The binder covers a mostly helical face of the target, together with loop segments near the start of the target chain. That surface is mixed: leucine, valine, cysteine and tyrosine side chains offer greasy and aromatic contact, while acidic and basic residues sit among them. A good partner therefore has to bring both nonpolar packing and correctly placed charge. The target is a pentatricopeptide repeat-containing protein from malvids, and the sequence may be one domain of it. The binder is a 94-residue minibinder. Everything said here about structure and binding was computed; nothing was measured at the bench.

Target sequence: MVSRGCKPDSECYFTLIYYLCKGGDFETALSVCKESMEKNWVPSFGIMKSLVNGLAKASKVEEAKELIKQVKEKFSRNVELWNEVEAALPQ

Starting binder sequence: SNDFSDEEIEKLVKEILKALFNGDESQAQSILNKLFKSHSKSTLEKFGELAEKSSDKEVKFALWLLADVKDKSINRVFNYLKIYVRILKKKKSQ

Modelled complex:
Amino acid sequence: MVSRGCKPDSECYFTLIYYLCKGGDFETALSVCKESMEKNWVPSFGIMKSLVNGLAKASKVEEAKELIKQVKEKFSRNVELWNEVEAALPQ
Amino acid sequence: SNDFSDEEIEKLVKEILKALFNGDESQAQSILNKLFKSHSKSTLEKFGELAEKSSDKEVKFALWLLADVKDKSINRVFNYLKIYVRILKKKKSQ
């Protein structure tokens, strides 16, 4: 790490996920989100819900459910809200 | 001139992405700095307009990120692009 370039921070990851979801590229957004969570950075509930719902609409319901499970288990935040979102997903 | 044409902007953005794809962060940063150093305040509006017209998915997305530079530094935009290209590289190597 000799270069003077800044390392990406959590805001960079969250902004990127937001724009990828807005543009409908939910597969790429999921990949970015997984990297963010590996760094212990969880996007806001709003961004995460957009990603979950986008995945479900793109016929990736199992990936959406797995993401909810990981968020609840790793960060223990908004658990009741996530339960509601999960219950609303197609079975 | 001080401002690049629409075609020149799109070419420079493609070169930034190509440099990042090849792992040449220094070249990508240099091109990004050149693009921003040479442009007036109205150029930020051009990035958004070009993004709407671009048929190249990756160029379109990069232009959209550039258009959102308002309160953000060039270093933040560069970080967005680095993450984006790294994810694309993972998908291509599959």
């Amino acid at each position: 790490m000799v270069s003077r370039g800044c390392k990406p921070d959590s805001e960079c990851y969250f902004t990127l996920i937001y724009y990828l979801c807005k543009g409908g590229d939910f597969e790429t957004a999921l990949s970015v989100c997984k990297e963010s969570m590996e760094k212990n950075w969880v996007p806001s509930f709003g961004i995460m819900k957009s990603l979950v719902n986008g995945l479900a609409k793109a016929s990736k319901v199992e990936e959406a459910k797995e993401l909810i499970k990981q968020v609840k288990e790793k960060f223990s935040r908004n658990v009741e809200l996530w339960n509601e979102v999960e219950a609303a997903l197609p079975q | 001139s001080n401002d690049f044409s629409d075609e020149e902007i799109e070419k420079l953005v493609k070169e930034i992405l190509k440099a990042l794809f090849n792992g040449d962060e220094s070249q990508a940063q240099s091109i990004l700095n050149k693009l921003f150093k040479s442009h007036s305040k109205s150029t930020l509006e051009k990035f958004g307009e070009l993004a709407e017209k671009s048929s190249d998915k990756e160029v379109k997305f990069a232009l959209w990120l550039l258009a959102d530079v308002k309160d953000k530094s060039i270093n933040r935009v560069f970080n967005y692009l680095k993450i984006y290209v790294r994810i694309l590289k993972k998908k291509k190597s599959q």

In the starting model, binder helices 4 and 5 did nearly all the work. On helix 4, F61 lay against the target's L16, Y19 and L20, W64 covered K22 and G23, and D68 hydrogen-bonded to Y19. On helix 5, I83 reached P8, C12, Y13 and L16, I87 sat on S31, V32 and E35, and R76 formed salt bridges with D9 and E11. Each candidate below is compared with the incumbent, meaning the best design up to that point.

The first candidate combined L65D/R76F/N79S/I87A, on helices 4 and 5. Incorporating these edits was predicted to reduce affinity by a large margin, so the start remained the incumbent. Originally L65 rested on the target's Y19, R76 paired with D9 and E11, N79 hydrogen-bonded to the backbone of C6 and touched P8, and I87 covered S31, V32 and E35. The model could not place the variant reliably, so its new contacts can't be read. One likely factor is that L65D put a charge where a greasy side chain had met Y19, but the four edits can't be separated.

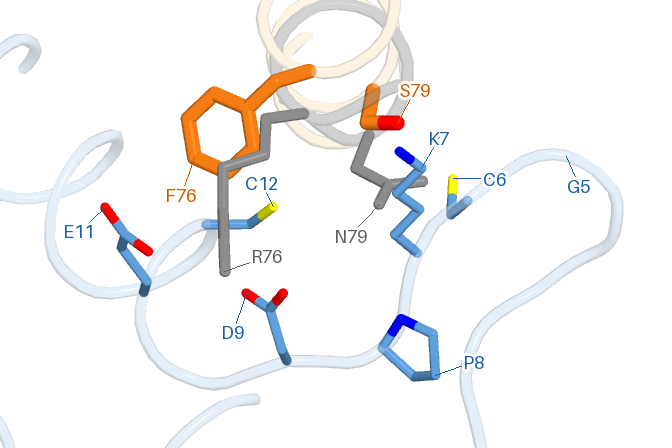
Close-up of R76F and N79S near target residues G5, C6, K7, P8, D9, E11 and C12, with the old side chains gray, the new ones orange and the target's residues blue. Throughout, dashed lines are the polar contacts of just the one model drawn; the text counts only contacts that most of the models share.

Next came a single edit near the end of helix 5, K91P. According to the structural model, it left predicted binding about where it was, and the incumbent stayed. K91 had hydrogen-bonded to the target's T28; P91 kept no steady contact with the target. Proline's side chain has no polar group to replace that bond, so the level result suggests the bond contributed little in this context.

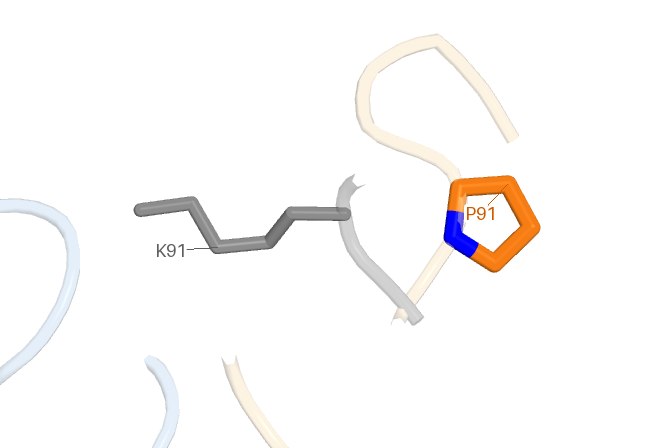
Close-up of K91P, with the old binder laid onto the new pose; no target residue is close enough to be drawn.

The next candidate carried K72R, in the loop between helices 4 and 5. The predicted outcome was a plain gain in binding to the target, and K72R became part of the incumbent. K72 had no steady target contact, and R72 made only a glancing one with T15. The edit was tested alone, so the gain belongs to it, but so slight a contact doesn't really explain it.

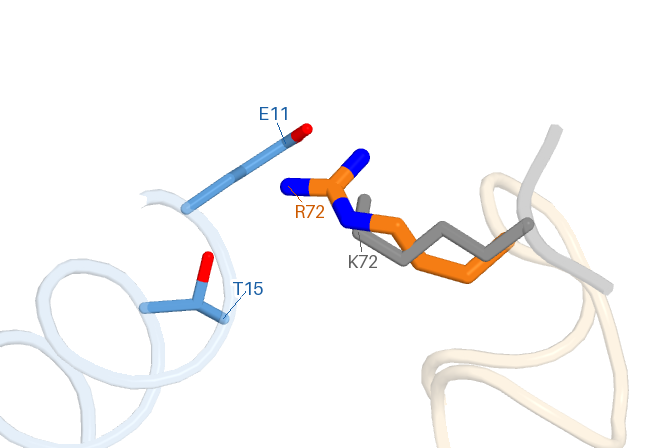
Close-up of K72R with target residues E11 and T15.

Then R76V/I83V, both on helix 5. With these edits, the binder was expected to hold the target about as well as before, so the incumbent was kept. V76 lost the salt bridges to D9 and E11, while V83 still touched P8, C12, Y13 and L16, just as I83 had. Nearby, the binder's Y84 lost its contact with L16. Valine is smaller than isoleucine but just as nonpolar, which probably let it serve the same patch.

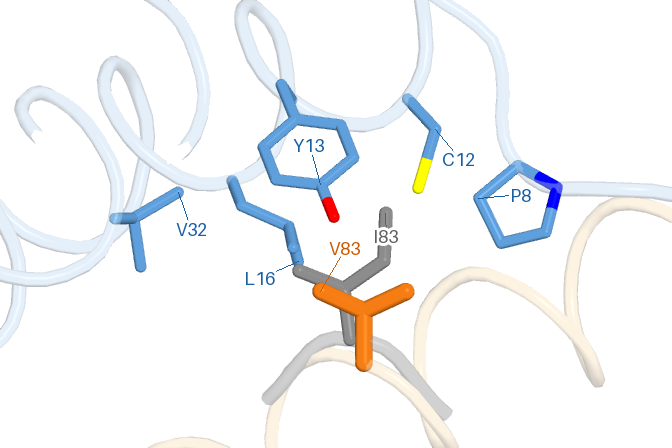
Close-up of I83V with target residues P8, C12, Y13, L16 and V32.

The following candidate was S26D/D68E/Y84I/L88I, spread over helices 2, 4 and 5. On the matter of this set, binding was predicted to suffer, and the incumbent stood. D26, like S26, had no steady target contact. E68 kept both the hydrogen bond and the packing to Y19. I84 still met L16 and L20 but lost T28, and I88 lost a faint touch on T28. Contacts from F61 to Y19, and from N75 and N79 to C6, also disappeared. The loss probably reflects this general thinning of contact, though no single edit can be blamed.

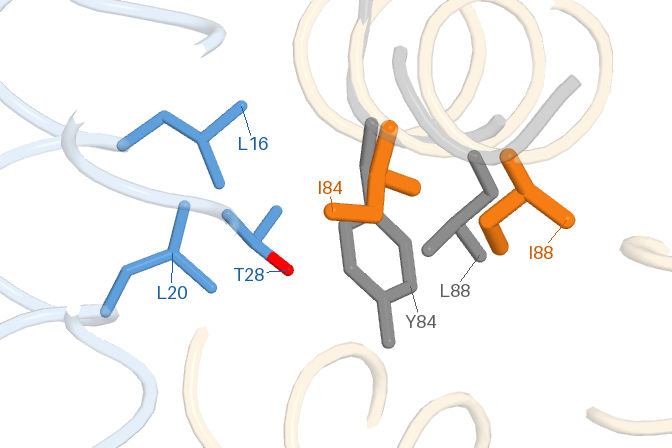
Close-up of Y84I and L88I with target residues L16, L20 and T28.

R76E/L88E followed, both on helix 5. Judged against the incumbent, this variant's predicted hold on the target was looser, so it was not carried forward. R76 had paired with D9 and E11, and E76 had no steady contact. E88 gained a hydrogen bond to T28 but also sat close to D25, another acid. Placing negative charge near the target's acidic residues is the likely problem, though the pair doesn't show which position cost more.

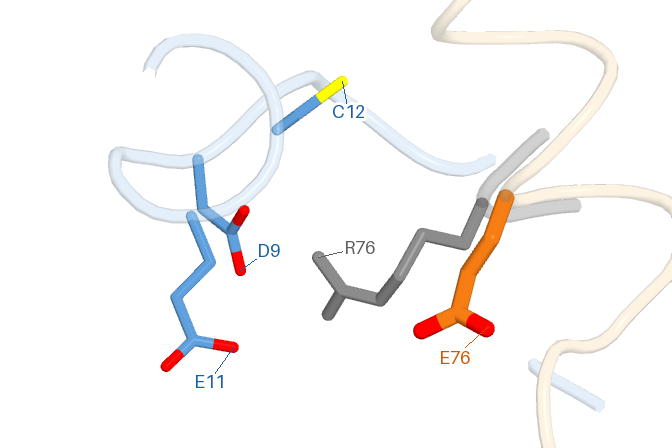
Close-up of R76E with target residues D9, E11 and C12.

F61T/I74V came next, on helices 4 and 5. Incorporating both was predicted to boost affinity plainly, and they joined the incumbent. T61 kept L20 but gave up F61's contacts with L16 and Y19, while neither I74 nor V74 touched the target steadily. Elsewhere, W64 gained contact with Y19 and K91 with E27, and N79 lost its packing on C6. The small gains nearby may have made up for the lost aromatic packing, but the contacts don't settle it, and the two edits weren't separated.

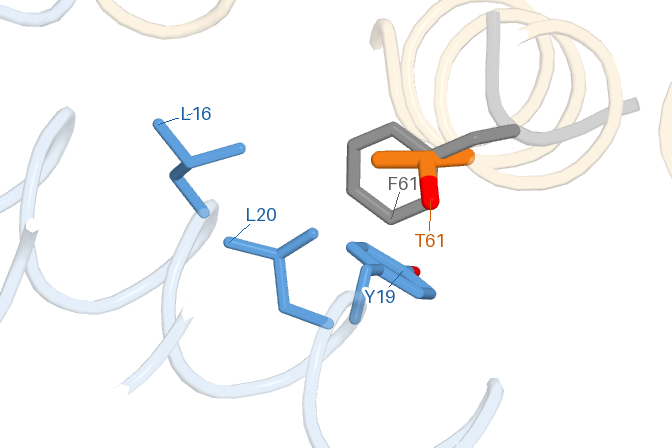
Close-up of F61T with target residues L16, Y19 and L20.

The next candidate made four edits, N33D/W64Y/F78W/Y80T, on helices 2, 4 and 5. According to the structural model, the set increased predicted binding by a large margin, and all four went into the incumbent. D33 formed a salt bridge with the target's R4, where N33 had made no steady contact, and W78 also came to rest on R4, which F78 had not reached. Y64 kept Y19 and K22 but lost G23. T80 held C12 and exchanged T15 for L16. The opposite charges of D33 and R4 are a plausible contributor, but the gain belongs to the group.

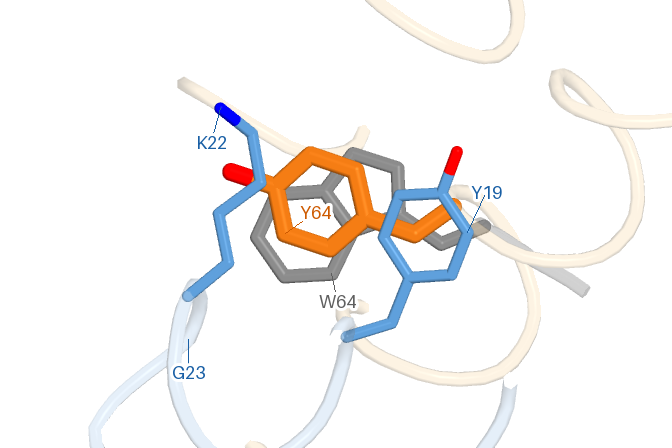
Close-up of W64Y with target residues Y19, K22 and G23.

L65W/D68F/N75R/I87D was tried on that new incumbent, again across helices 4 and 5. The predicted outcome was a large loss of binding, and the incumbent held. Before the edits, L65 covered L16 and Y19, D68 hydrogen-bonded to Y19, N75 lay on R4, and I87 sat on S31, V32 and E35. No trustworthy placement came out for the variant, so the replacement contacts are unknown. I87D would have swapped a greasy side chain for an acid near the target's E35, a likely but unisolated cause.

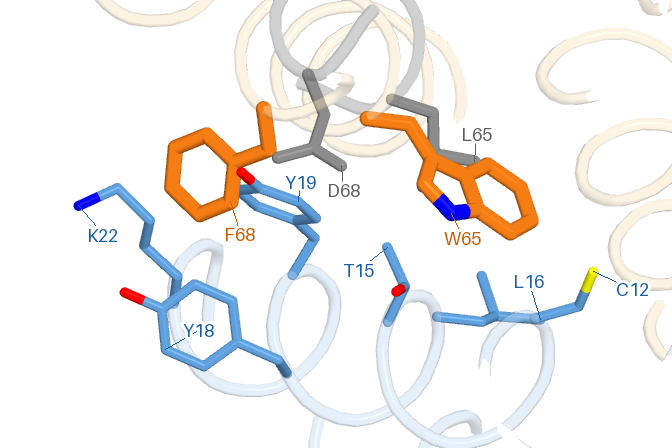
Close-up of L65W and D68F, with the variant laid onto the earlier design's pose and target residues C12, T15, L16, Y18, Y19 and K22 drawn.

K14R/L44I/L66I/N79S came after that. If the binder were given these edits, it would likely bind the target no differently, so the incumbent stayed. Positions 14, 44 and 66, on helices 1, 3 and 4, had no steady target contact before or after. S79 kept the side-chain hydrogen bond to the backbone of C6 but lost the contact with P8. Serine is smaller than asparagine yet still polar, which fits that pattern.

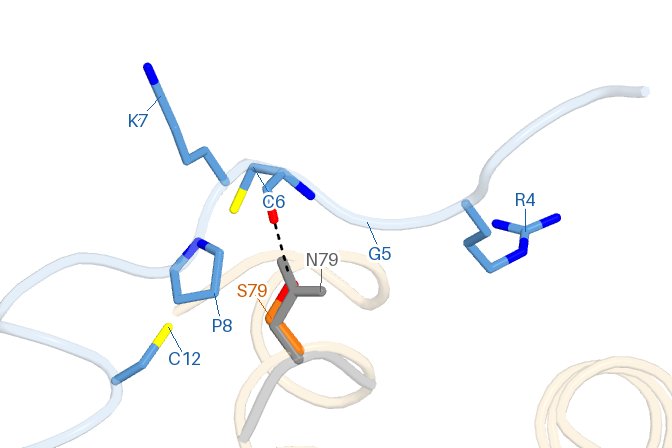
Close-up of N79S with target residues R4, G5, C6, K7, P8 and C12.

Q29A/R76N/N79D/I87F touched helices 2 and 5. On the matter of this set, binding was predicted to be essentially unaffected, and the incumbent was unchanged. A29 lost Q29's contact with R4. N76 lost the salt bridge to D9 and only brushed E11 and C12, while D79 lost its hydrogen bond to C6. In the other direction, F87 kept S31, V32 and E35 and added Y13, and the binder's K90 gained a salt bridge with E35. Phenylalanine is large and nonpolar, so it could plausibly fill I87's role, and the gains may have balanced the losses.

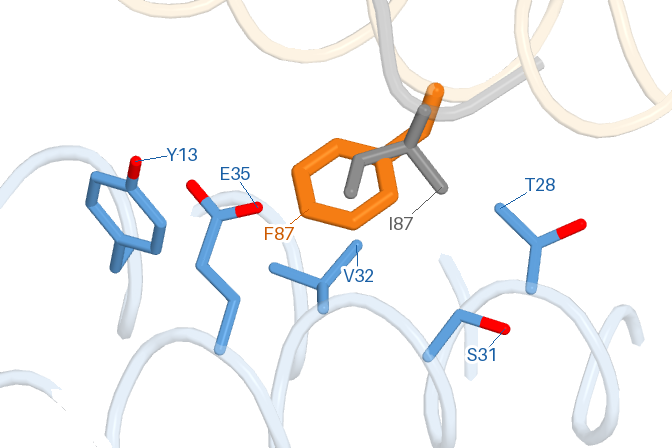
Close-up of I87F with target residues Y13, T28, S31, V32 and E35.

N79L was then tested alone on helix 5. Judged against the incumbent, its predicted hold was neither firmer nor looser, so nothing was carried forward. N79 had hydrogen-bonded to the backbone of C6 and rested on P8; L79 made only light contact with G5, K7, P8 and C12. Leucine's side chain can't form that hydrogen bond, so the bond seems to have been worth little here.

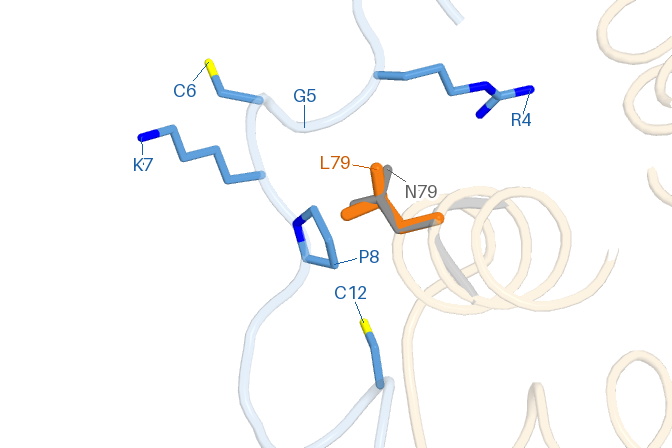
Close-up of N79L with target residues R4, G5, C6, K7, P8 and C12.

R72Q returned to the loop between helices 4 and 5. Incorporating it was predicted not to alter affinity noticeably, and R72 stayed in the incumbent. R72 had only grazed E11 and T15, whereas Q72 hydrogen-bonded to T15. Meanwhile, L65 lost its contact with L16. The new polar contact may simply have offset the lost greasy one.

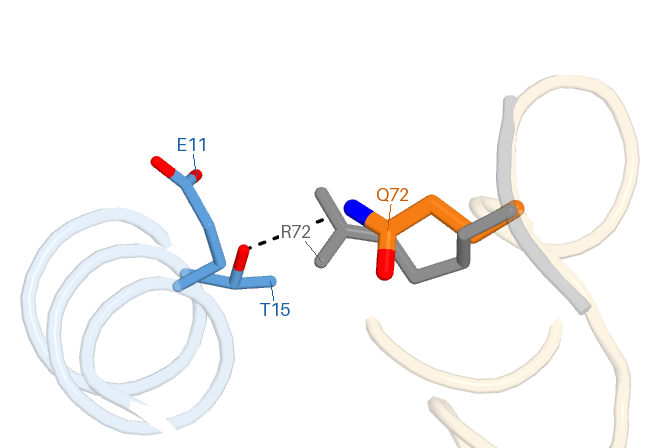
Close-up of R72Q with target residues E11 and T15.

N79S was next, this time by itself. According to the structural model, it left predicted binding about the same, and the incumbent remained. As in the earlier group, S79 retained the hydrogen bond to the backbone of C6 and lost P8. With no other edit present, this suggests that the contact with P8 from position 79 mattered little.

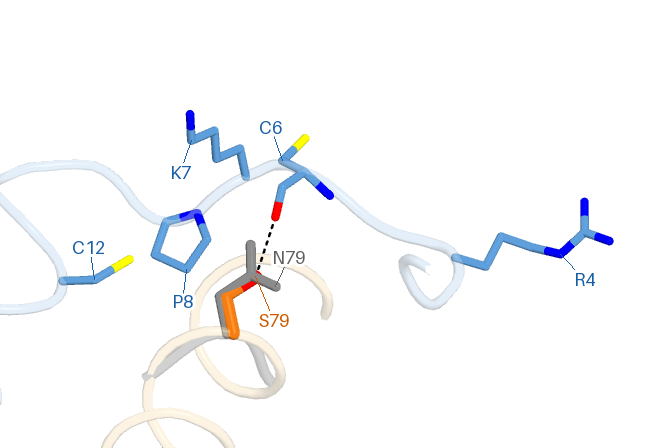
Close-up of N79S with target residues R4, C6, K7, P8 and C12.

E52K/L65W/D68N/K91I spanned helices 3, 4 and 5. The predicted outcome was a large loss of binding, and the incumbent was retained. E52 had formed a salt bridge with the target's K22, and K52 had no steady contact. W65 kept Y19 and picked up T15 but lost L16. N68 still lay against Y19 without the hydrogen bond, and I91 kept only T28, losing E27. Putting a lysine where an acid had faced K22 is a likely contributor, but the four effects can't be divided.

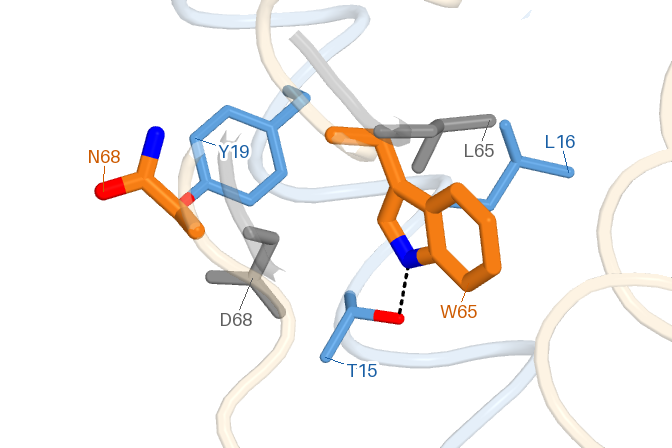
Close-up of L65W and D68N with target residues T15, L16 and Y19.

K18N/K91R paired a helix 1 position with one on helix 5. With these edits, the binder would likely hold the target no differently, so the incumbent was kept. Position 18 had no steady target contact either way. R91 looked busier than K91: it touched E27, T28 and S31, formed a salt bridge with E27, and hydrogen-bonded to T28 and S31. However, N79 lost its hydrogen bond to the backbone of C6. Arginine's positive charge suits E27, yet the extra contacts brought no predicted gain.

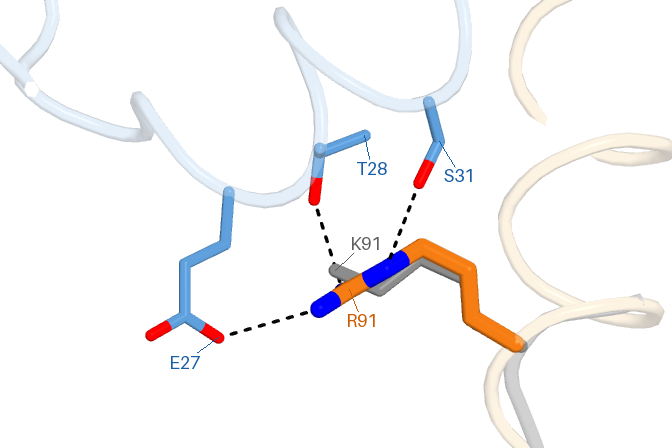
Close-up of K91R with target residues E27, T28 and S31.

R72K/W78F reversed two edits already in the incumbent. On the matter of this pair, binding was again predicted to be about the same, and the incumbent stood. K72 packed against E11 and formed a salt bridge with it, in place of R72's light touches on E11 and T15. F78 lost W78's contact with R4. The new pairing of opposite charges may have compensated for that loss, but the pair can't prove it.

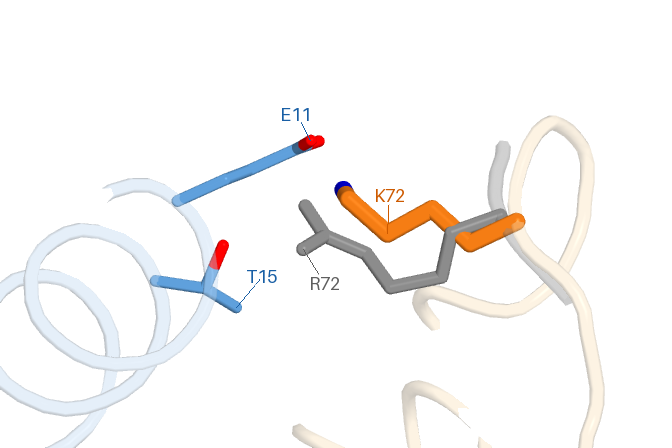
Close-up of R72K with target residues E11 and T15.

The overall best was therefore the incumbent carrying K72R, F61T/I74V and N33D/W64Y/F78W/Y80T, predicted to bind far better than the start.

Final binder sequence: SNDFSDEEIEKLVKEILKALFNGDESQAQSILDKLFKSHSKSTLEKFGELAEKSSDKEVKTALYLLADVKDRSVNRVWNTLKIYVRILKKKKSQ

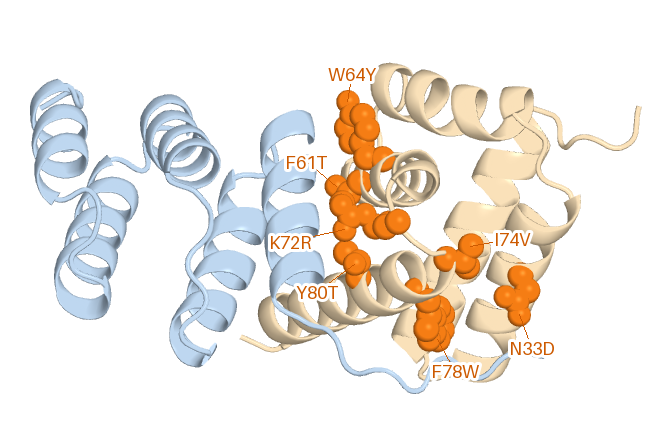
The whole final complex, with the target in pale blue, the binder in pale orange and the side chains that differ from the start shown as orange spheres.

As for what this target wants, the predictions favor a nonpolar core on helices 4 and 5. L65 serves L16 and Y19, and both aspartate and tryptophan there appeared only in sets that fell far behind. I83 serves P8, C12, Y13 and L16, and valine seemed an adequate stand-in. I87 covers S31, V32 and E35; phenylalanine was tolerated in a group, while alanine and aspartate came with large losses. Y84 is best left aromatic, with the caution that isoleucine was tried only in company. Bigger isn't always better, though: threonine at 61 and tyrosine at 64 both arrived in improved sets.

Charge should complement the target. The predictions favor an acid at 33 facing R4, an acid at 52 facing K22, and a positive or neutral residue at 76 near D9 and E11. Glutamate at 76 is the one to avoid, although it was tested only alongside L88E. Aspartate at 68 looks worth keeping for Y19, since every set that changed it did worse, even the one where glutamate preserved the contacts.

Other positions look more forgiving. Serine and leucine at 79 each changed nothing when tested alone, and neither did proline at 91. Arginine at 72 helped when it first came in, but glutamine later matched it, so that preference may depend on the rest of the design. Tryptophan at 78 touches R4, yet its own value remains unproven. The broader lesson is to protect the nonpolar core and match the charges first, and not to assume that one more hydrogen bond will improve predicted binding.